Scientist: The target is a peptidase M23 domain-containing protein from Streptomycetaceae, possibly a single domain of it: MYRTLLLALTAAATWPVLPPTVIHPWAPPATPYGPGHRGIDLAAPPGTPVRAAAAGRVTFAGQVAGQGVLTITLPGTASPPLRTTYEPVRALVKEGSDVTAGQIVATAADTPSHCPDGCLHWGLLRGDIYLNPLLLLHRQAPSRLLPVVGVVEPG

The starting design is an 83-residue minibinder: MEKVLKKIEKRIKKKFGAEMLDAPNYKMIIKEIREKNMSLEEQLKFLKELKEENKGGKYQLYPGGFLVYGVKQMIKVVEKALQ

The predicted pose of the binder on its target:
């Protein structure tokens, strides 16, 4: 029981900004080309620490249209493996780096953005398919009975 | 058609960087244009409709923001080719 509980506590995904405040929620388009929000925006004034939501490998750390973007590929999660993205950021890690969940990997950048006070756009993809990033937070440790029932009953 | 698509690719790379060429929305638009063998007039109509559908959509840049920022650049290339 202790070892199983400890492993469940260490096998975590986390919000990339703490405390999390959702400015613009996941709002997938009704059609592939339609309007929508293909990620989640979290309040993040410039300089706010940005944490890797899950363990993985940095597969992109660079500029897109003058804004810093960080992509972490999550091995063993899907086929093709899930990718989680963070923009706008100033990366603190390089492409090819391995990172752990909760590791500070960037700071929120001070760039022209869609949020007046600054925010982080957090994305999740499988290949070319956008997914709700909250799926990372709803992942559980391996399925089993609840830990509170580990007390042996009489008999 | 490939000549104009190559100019679009060059414009997007120059304006946004090579990583934007891997954006799902960019790839879907290029695929649609090729599969339907769109004329320049059809491309312009298609791209303007995409721009209008996504007016006000400014919550992200990469990879989801292409329908707001990238389509504008594609329209410019196609308009120039029609002159």
């Amino acid at each position: 029981m202790y070892r199983t509980l400890l492993l469940a506590l260490t096998a975590a995904a986390t919000w990339p900004v703490l405390p999390p405040t959702v400015i613009h929620p996941w709002a997938p388009p009704a059609t592939p080309y339609g309007p929508g929000h293909r990620g989640i925006d979290l309040a993040a004034p410039p300089g706010t620490p940005v944490r890797a939501a899950a363990a993985g490998r940095v597969t992109f750390a660079g500029q897109v249209a003058g804004q810093g973007v960080l992509t972490i590929t999550l091995p063993g999660t899907a086929s093709p493996p899930l990718r989680t993205t963070y923009e706008p950021v100033r990366a603190l890690v390089k492409e090819g780096s391995d990172v752990t969940a909760g590791q500070i990997v960037a700071t929120a950048a001070d760039t022209p953005s869609h949020c007046p006070d600054g925010c982080l756009h957090w994305g999740l993809l499988r290949g070319d398919i956008y997914l709700n990033p909250l799926l990372l937070l709803h992942r559980q440790a391996p399925s089993r009975l609840l830990p509170v029932v580990g007390v042996v009953e009489p008999g | 058609m490939e000549k104009v698509l190559k100019k679009i690719e060059k414009r997007i790379k120059k304006k946004f960087g090579a990583e934007m060429l891997d954006a799902p929305n960019y790839k879907m638009i290029i695929k649609e244009i090729r599969e339907k063998n769109m004329s320049l007039e059809e491309q312009l109509k298609f791209l303007k409709e995409l721009k209008e559908e996504n007016k006000g959509g400014k919550y992200q840049l990469y990879p989801g923001g292409f329908l707001v920022y990238g389509v504008k650049q594609m329209i410019k290339v196609v308009e120039k080719a029609l002159q």

How does it sit?

Colleague: All the structures and binding effects here are computed, not measured. Binder M28, I29, F46, L50 and L67 surround Y33 on a target loop. Binder P24 lies against target L125, D128 and Y130, while binder F16 and E19 meet target A65 and F60. The binder loop from K58 to Y62 runs past target H114 and E87.

Scientist: What does Y59N do to the binder?

Colleague: Y59 rests against target H24, H37 and H114, with a backbone hydrogen bond to H114. The mutant's predicted affinity is far lower, and it cannot be placed reliably on the target. Asparagine probably lacks the reach and flat surface that the ring offers these histidines.

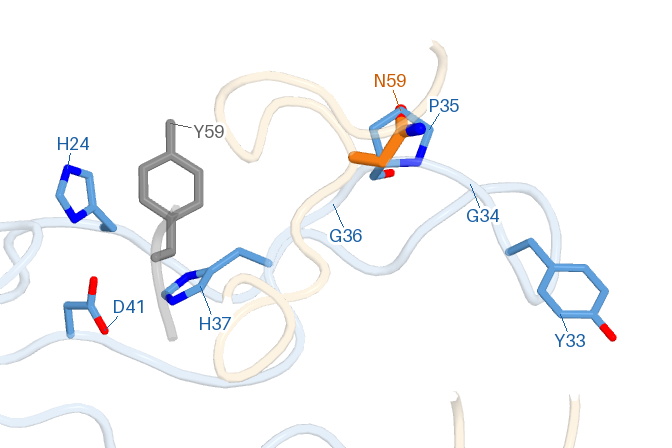
Y59N overlaid on the earlier pose, with the old side chain gray, the new one orange and target residues, including H24 and H37, blue. Only one of the repeated predictions is pictured each time, with dashes for its possible hydrogen bonds; the text goes by what most predictions agree on, which may be fewer bonds.

Scientist: And D22K/Y62E?

Colleague: D22 grazes target D128; Y62 contacts target V64 and V69 and makes a backbone hydrogen bond to E87. The pair is predicted to strengthen binding and is carried forward. K22 still only grazes D128, E62 lies against E87, and binder K27 adds close contact to its salt bridge with D128. Removing a negative charge near D128 may help, but neither substitution is tested alone.

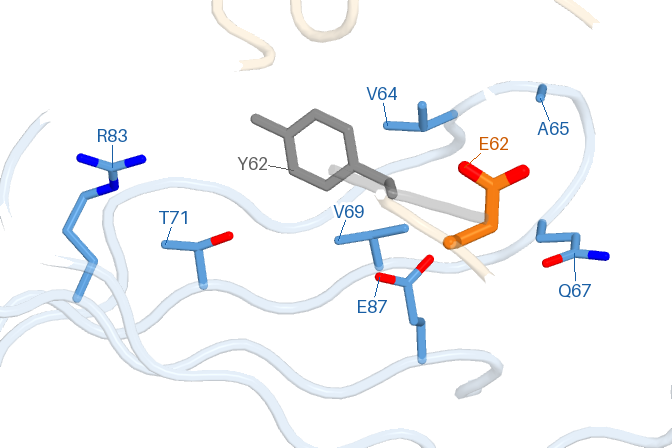
Y62E near target V64, V69 and E87.

Scientist: What about P24N?

Colleague: P24 nestles against target L125, D128 and Y130. This mutant scores far below the best design so far, and no dependable pose emerges. Proline's compact, rigid ring likely both fits that patch and shapes the start of its helix.

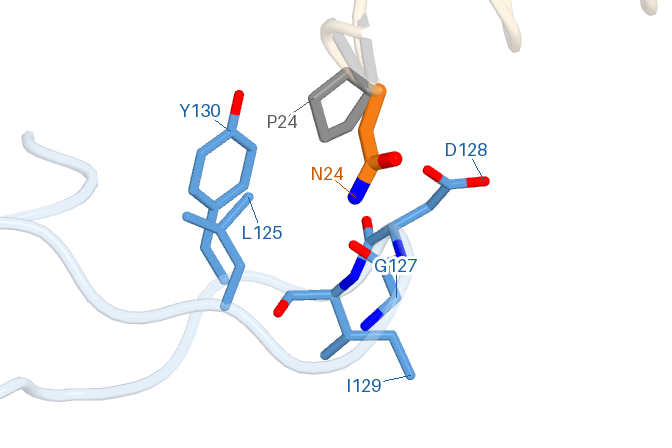
P24N overlaid on the earlier pose, beside target L125, D128 and Y130.

Scientist: How does L50I fare?

Colleague: L50 touches target Y33. Predicted affinity is higher with isoleucine, so it stays. I50 still touches Y33, while binder Y59 gains contact with target G36 and binder E62 forms a salt bridge with target R38. Branching nearer the backbone may adjust the fit around the tyrosine and shift neighboring contacts.

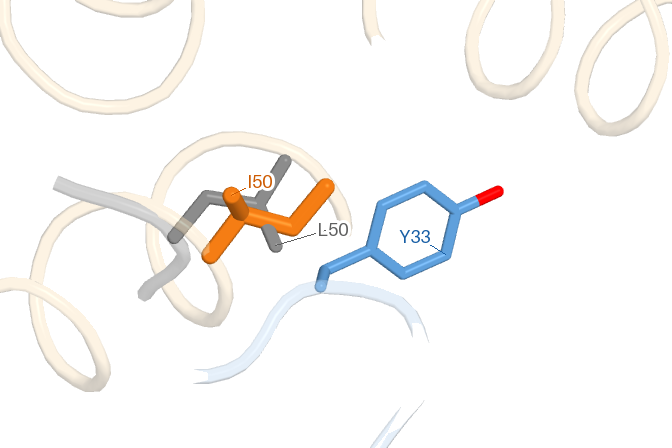
L50I beside target Y33.

Scientist: What happens with E32D?

Colleague: Binder E32 hydrogen-bonds to target Y33. By the model, the mutant is far less likely to bind. Yet D32 keeps that bond and presses against Y33, and binder I29 gains a backbone hydrogen bond to it, though binder Y59 loses target G36. The shorter side chain may strain the arrangement, but the contacts don't explain so large a drop.

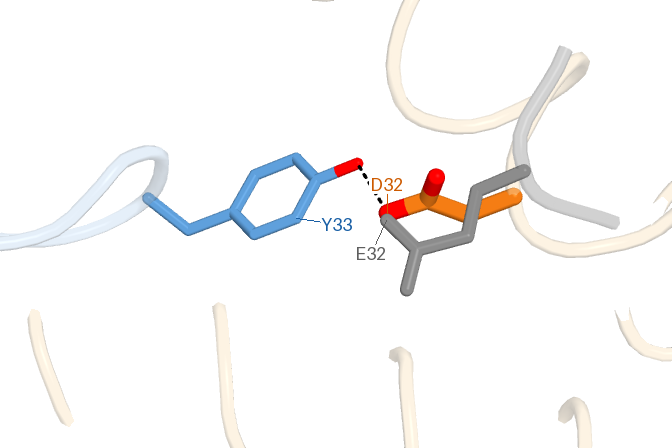
E32D beside target Y33.

Scientist: And A23N?

Colleague: A23 sits in a loop, with no lasting target contact. The mutant scores above the best design so far and takes its place. N23 only brushes target Y130, so an effect on the turn before binder P24 is plausible, though uncertain.

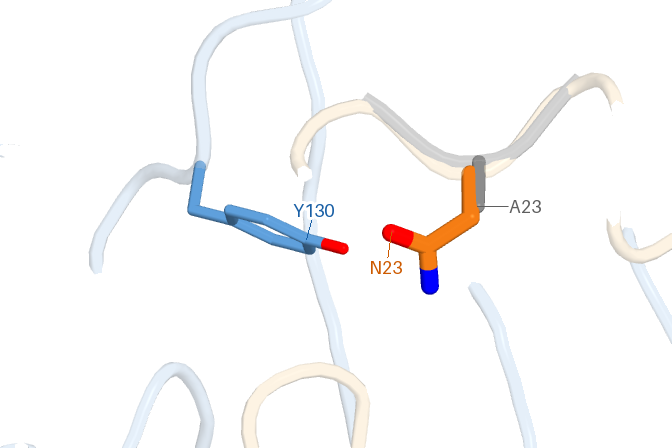
A23N near target Y130.

Scientist: What does K27G/K58M do?

Colleague: K27 forms the salt bridge with target D128, while K58 by now has no stable contact. Together the substitutions are predicted to weaken binding. G27 loses hold of the target, and M58 only skims target H24 and H114. Losing the charge pair and putting flexible glycine in a helix are likely costs, although M58 could contribute.

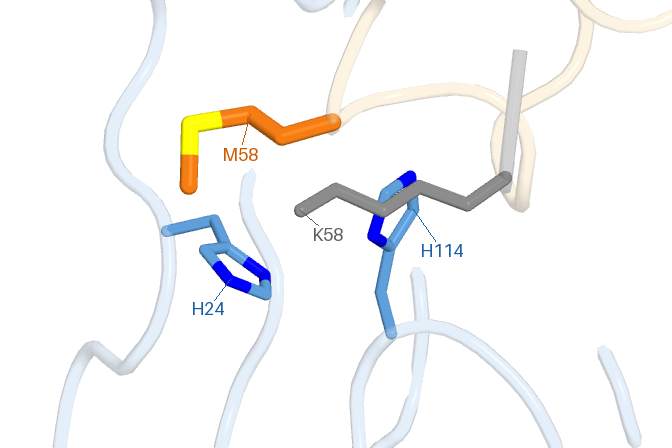
K58M near target H24 and H114, with the old binder overlaid on the new pose.

Scientist: And K58G by itself?

Colleague: Here too the lysine starts without a steady partner. Predicted affinity is about the same, and K58 stays. Glycine makes no lasting contact either, which suggests this side chain matters little.

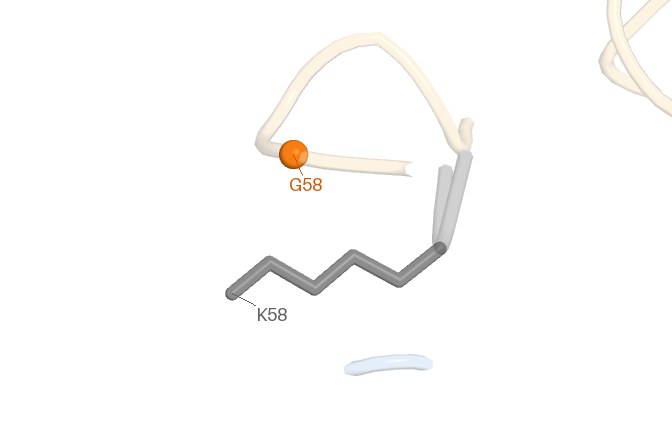
K58G, with the old binder overlaid on the new pose and no target residue close enough to draw.

Scientist: What about E62D?

Colleague: In the best design so far, E62 lies against target H37 and H121. The mutant scores about level and is not adopted. D62 touches target H37 and R38, forming a salt bridge with R38 and a hydrogen bond to its backbone. These may merely offset the lost H121 contact and the cost of shedding water.

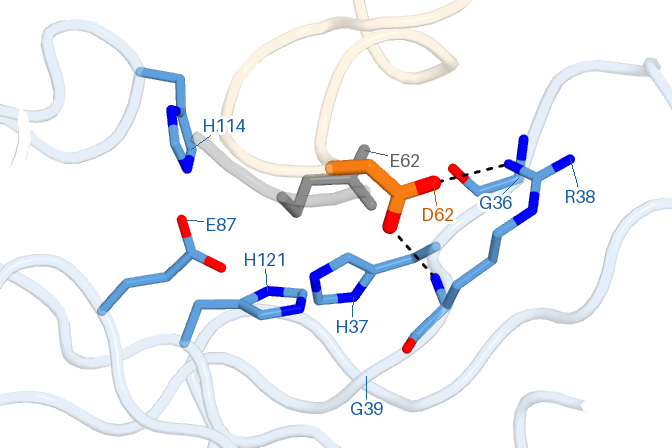
E62D among target H37, R38 and H121.

Scientist: How does P24W/P63I compare?

Colleague: P24 occupies the target's L125, D128 and Y130 patch, and P63 meets target H121. Predicted affinity is much lower. W24 keeps D128 and Y130 and reaches target P32 and R38, but loses L125. I63 moves to target V64, with a backbone hydrogen bond to E87. Extra bulk and the loss of both rigid prolines may disturb the fit; their shares can't be separated.

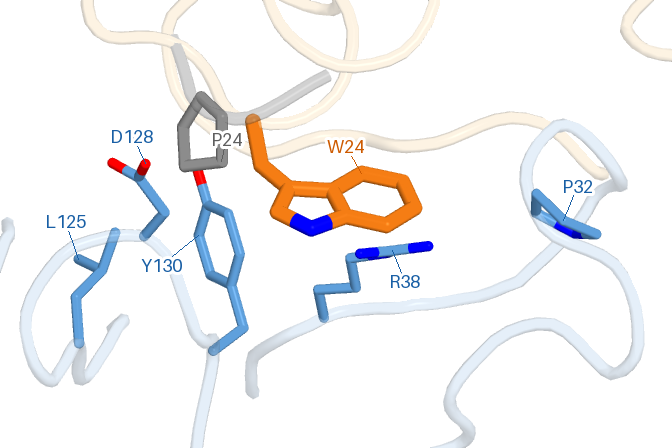
P24W among target P32, R38, L125, D128 and Y130.

Scientist: And M20F/N54Y?

Colleague: M20 contacts target V64, while N54 hydrogen-bonds to the backbone of target Y33 and touches P35. This mutant is less likely to bind, by the model. F20 keeps V64, and Y54 lies along target G34 and P35 without the hydrogen bond. Binder M28 also loses its backbone bond to Y33, and binder E53 loses P35. Tyrosine may crowd this target loop, though F20 could also be responsible.

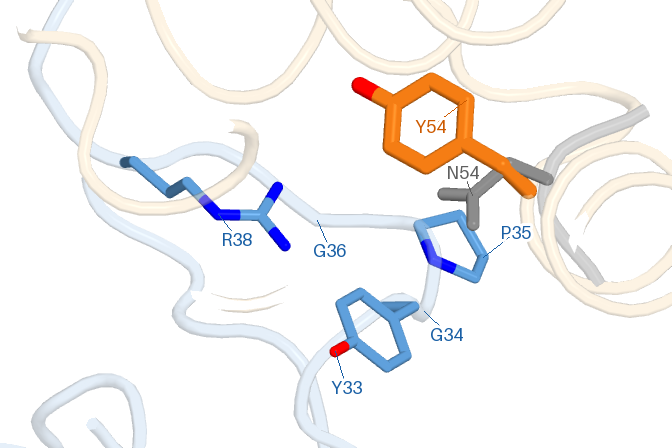
N54Y beside target Y33, G34 and P35.

Scientist: What does F16K do?

Colleague: F16 rests on target A65, and their backbones share a hydrogen bond. Lysine is predicted to weaken binding. Both contacts persist, so they don't explain it; a charge may be poorly suited to a spot where phenylalanine supplies nonpolar surface.

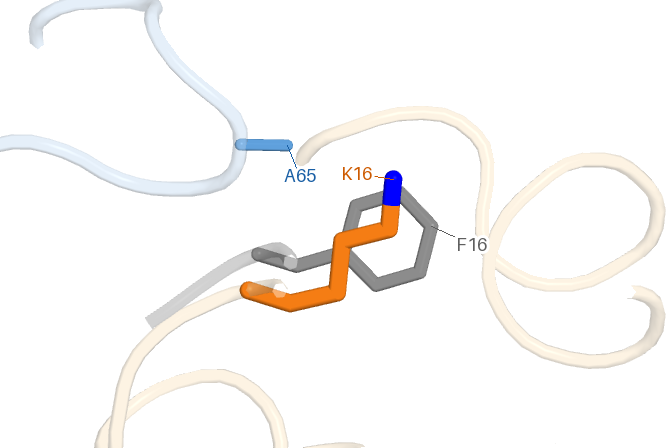
F16K beside target A65.

Scientist: How about N54Q?

Colleague: N54 has its hydrogen bond to the target's Y33 backbone and its contact with P35. Predicted affinity hardly moves, so asparagine stays. Q54 preserves the bond, although both it and binder E53 lose P35. That suggests the amide's hydrogen bond matters more than touching the proline.

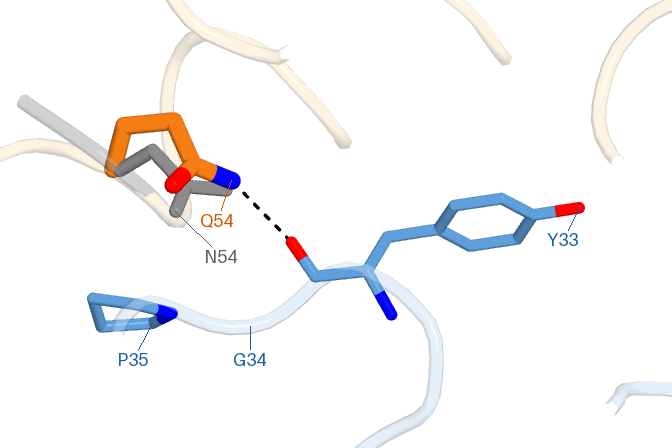
N54Q beside target Y33, G34 and P35.

Scientist: And E62A?

Colleague: E62 sits against target H37 and H121. The mutant is about as likely to bind, by the model, and is not kept. A62 makes only glancing contact with target E87 and H121. With glutamate, aspartate and alanine all comparable, a negative charge seems unnecessary here.

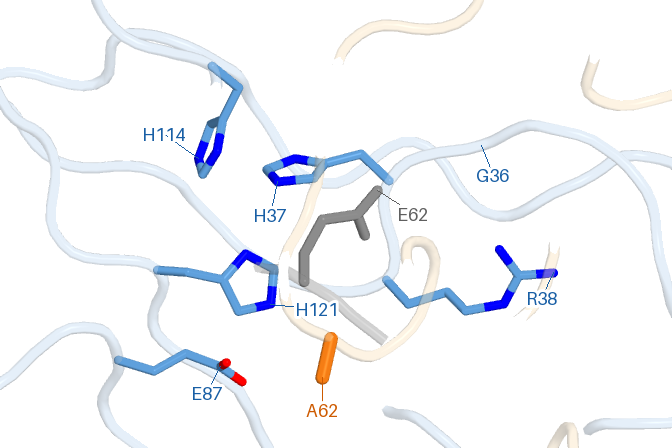
E62A near target H37, E87 and H121.

Scientist: What happens with E19L/M28V?

Colleague: E19 lies across target F60 and V64. M28 contacts target P32 and Y33, with a backbone hydrogen bond to Y33. The pair scores far below the best design so far. L19 retains only F60, V28 touches only Y33 and lacks the bond, and binder E53 loses target T31, G34 and P35. Shorter, branched side chains may loosen the hold on both sites, but neither can be singled out.

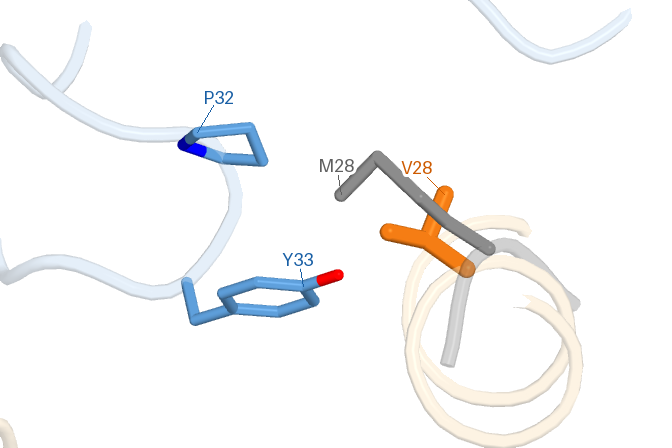
M28V beside target P32 and Y33.

Scientist: And F16L/F46K?

Colleague: F16 meets target A65, and F46 flanks target Y33. Predicted binding is essentially unchanged, and neither substitution is carried forward. L16 and K46 preserve those contacts. Binder N23 gains a hydrogen bond to target Y130, and binder I29 and G64 gain backbone bonds to target Y33 and E87, respectively. Leucine and lysine's hydrocarbon stem may stand in for the rings, although opposing effects could cancel.

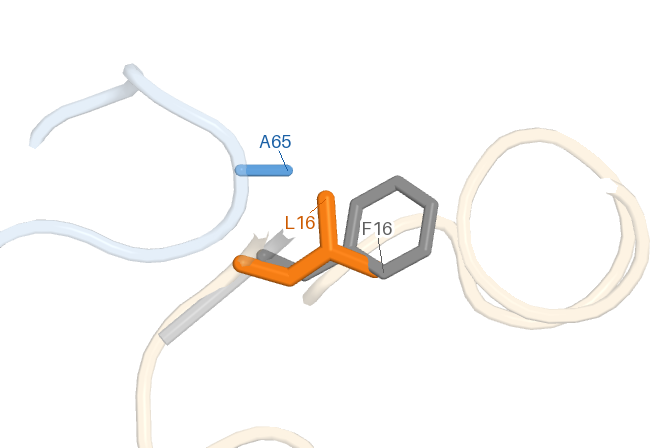
F16L beside target A65.

Scientist: Which design is best overall?

Colleague: The one carrying D22K/A23N/L50I/Y62E, with a confidently modelled interface and far higher predicted affinity than the start: MEKVLKKIEKRIKKKFGAEMLKNPNYKMIIKEIREKNMSLEEQLKFLKEIKEENKGGKYQLEPGGFLVYGVKQMIKVVEKALQ

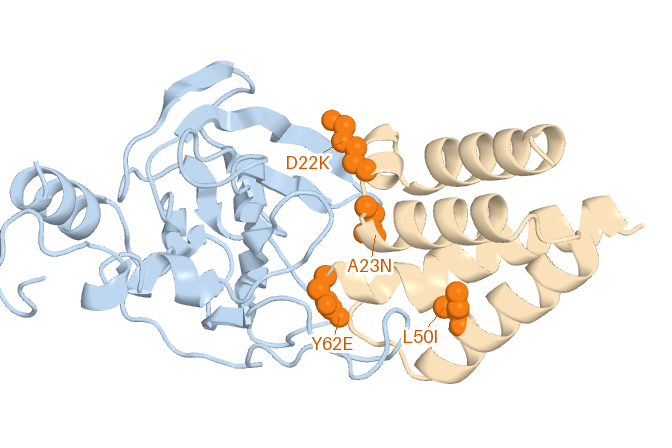
The whole final complex, with the target pale blue, the binder pale orange and side chains that differ from the start as orange spheres.

Scientist: What does this target want from a binder?

Colleague: The predictions favor a largely nonpolar pocket around target Y33, built from binder M28, I29, F46, I50 and L67, with isoleucine preferred to leucine at 50. Hydrogen bonds complete it, from glutamate rather than aspartate at binder position 32 and an amide at 54.

Elsewhere on the binder, they favor proline at 24 against target L125 and Y130, tyrosine at 59 by target H24, asparagine at 23 and a hydrophobic residue at 16. K27 opposite target D128, along with E19, M20, M28 and P63, looks worth keeping, though that evidence comes from paired substitutions. Binder positions 58 and 62 tolerate small side chains. The predictions argue against shortening the residues that reach the target's Y33 loop, crowding that loop, replacing binder P24 or Y59, or putting lysine at 16.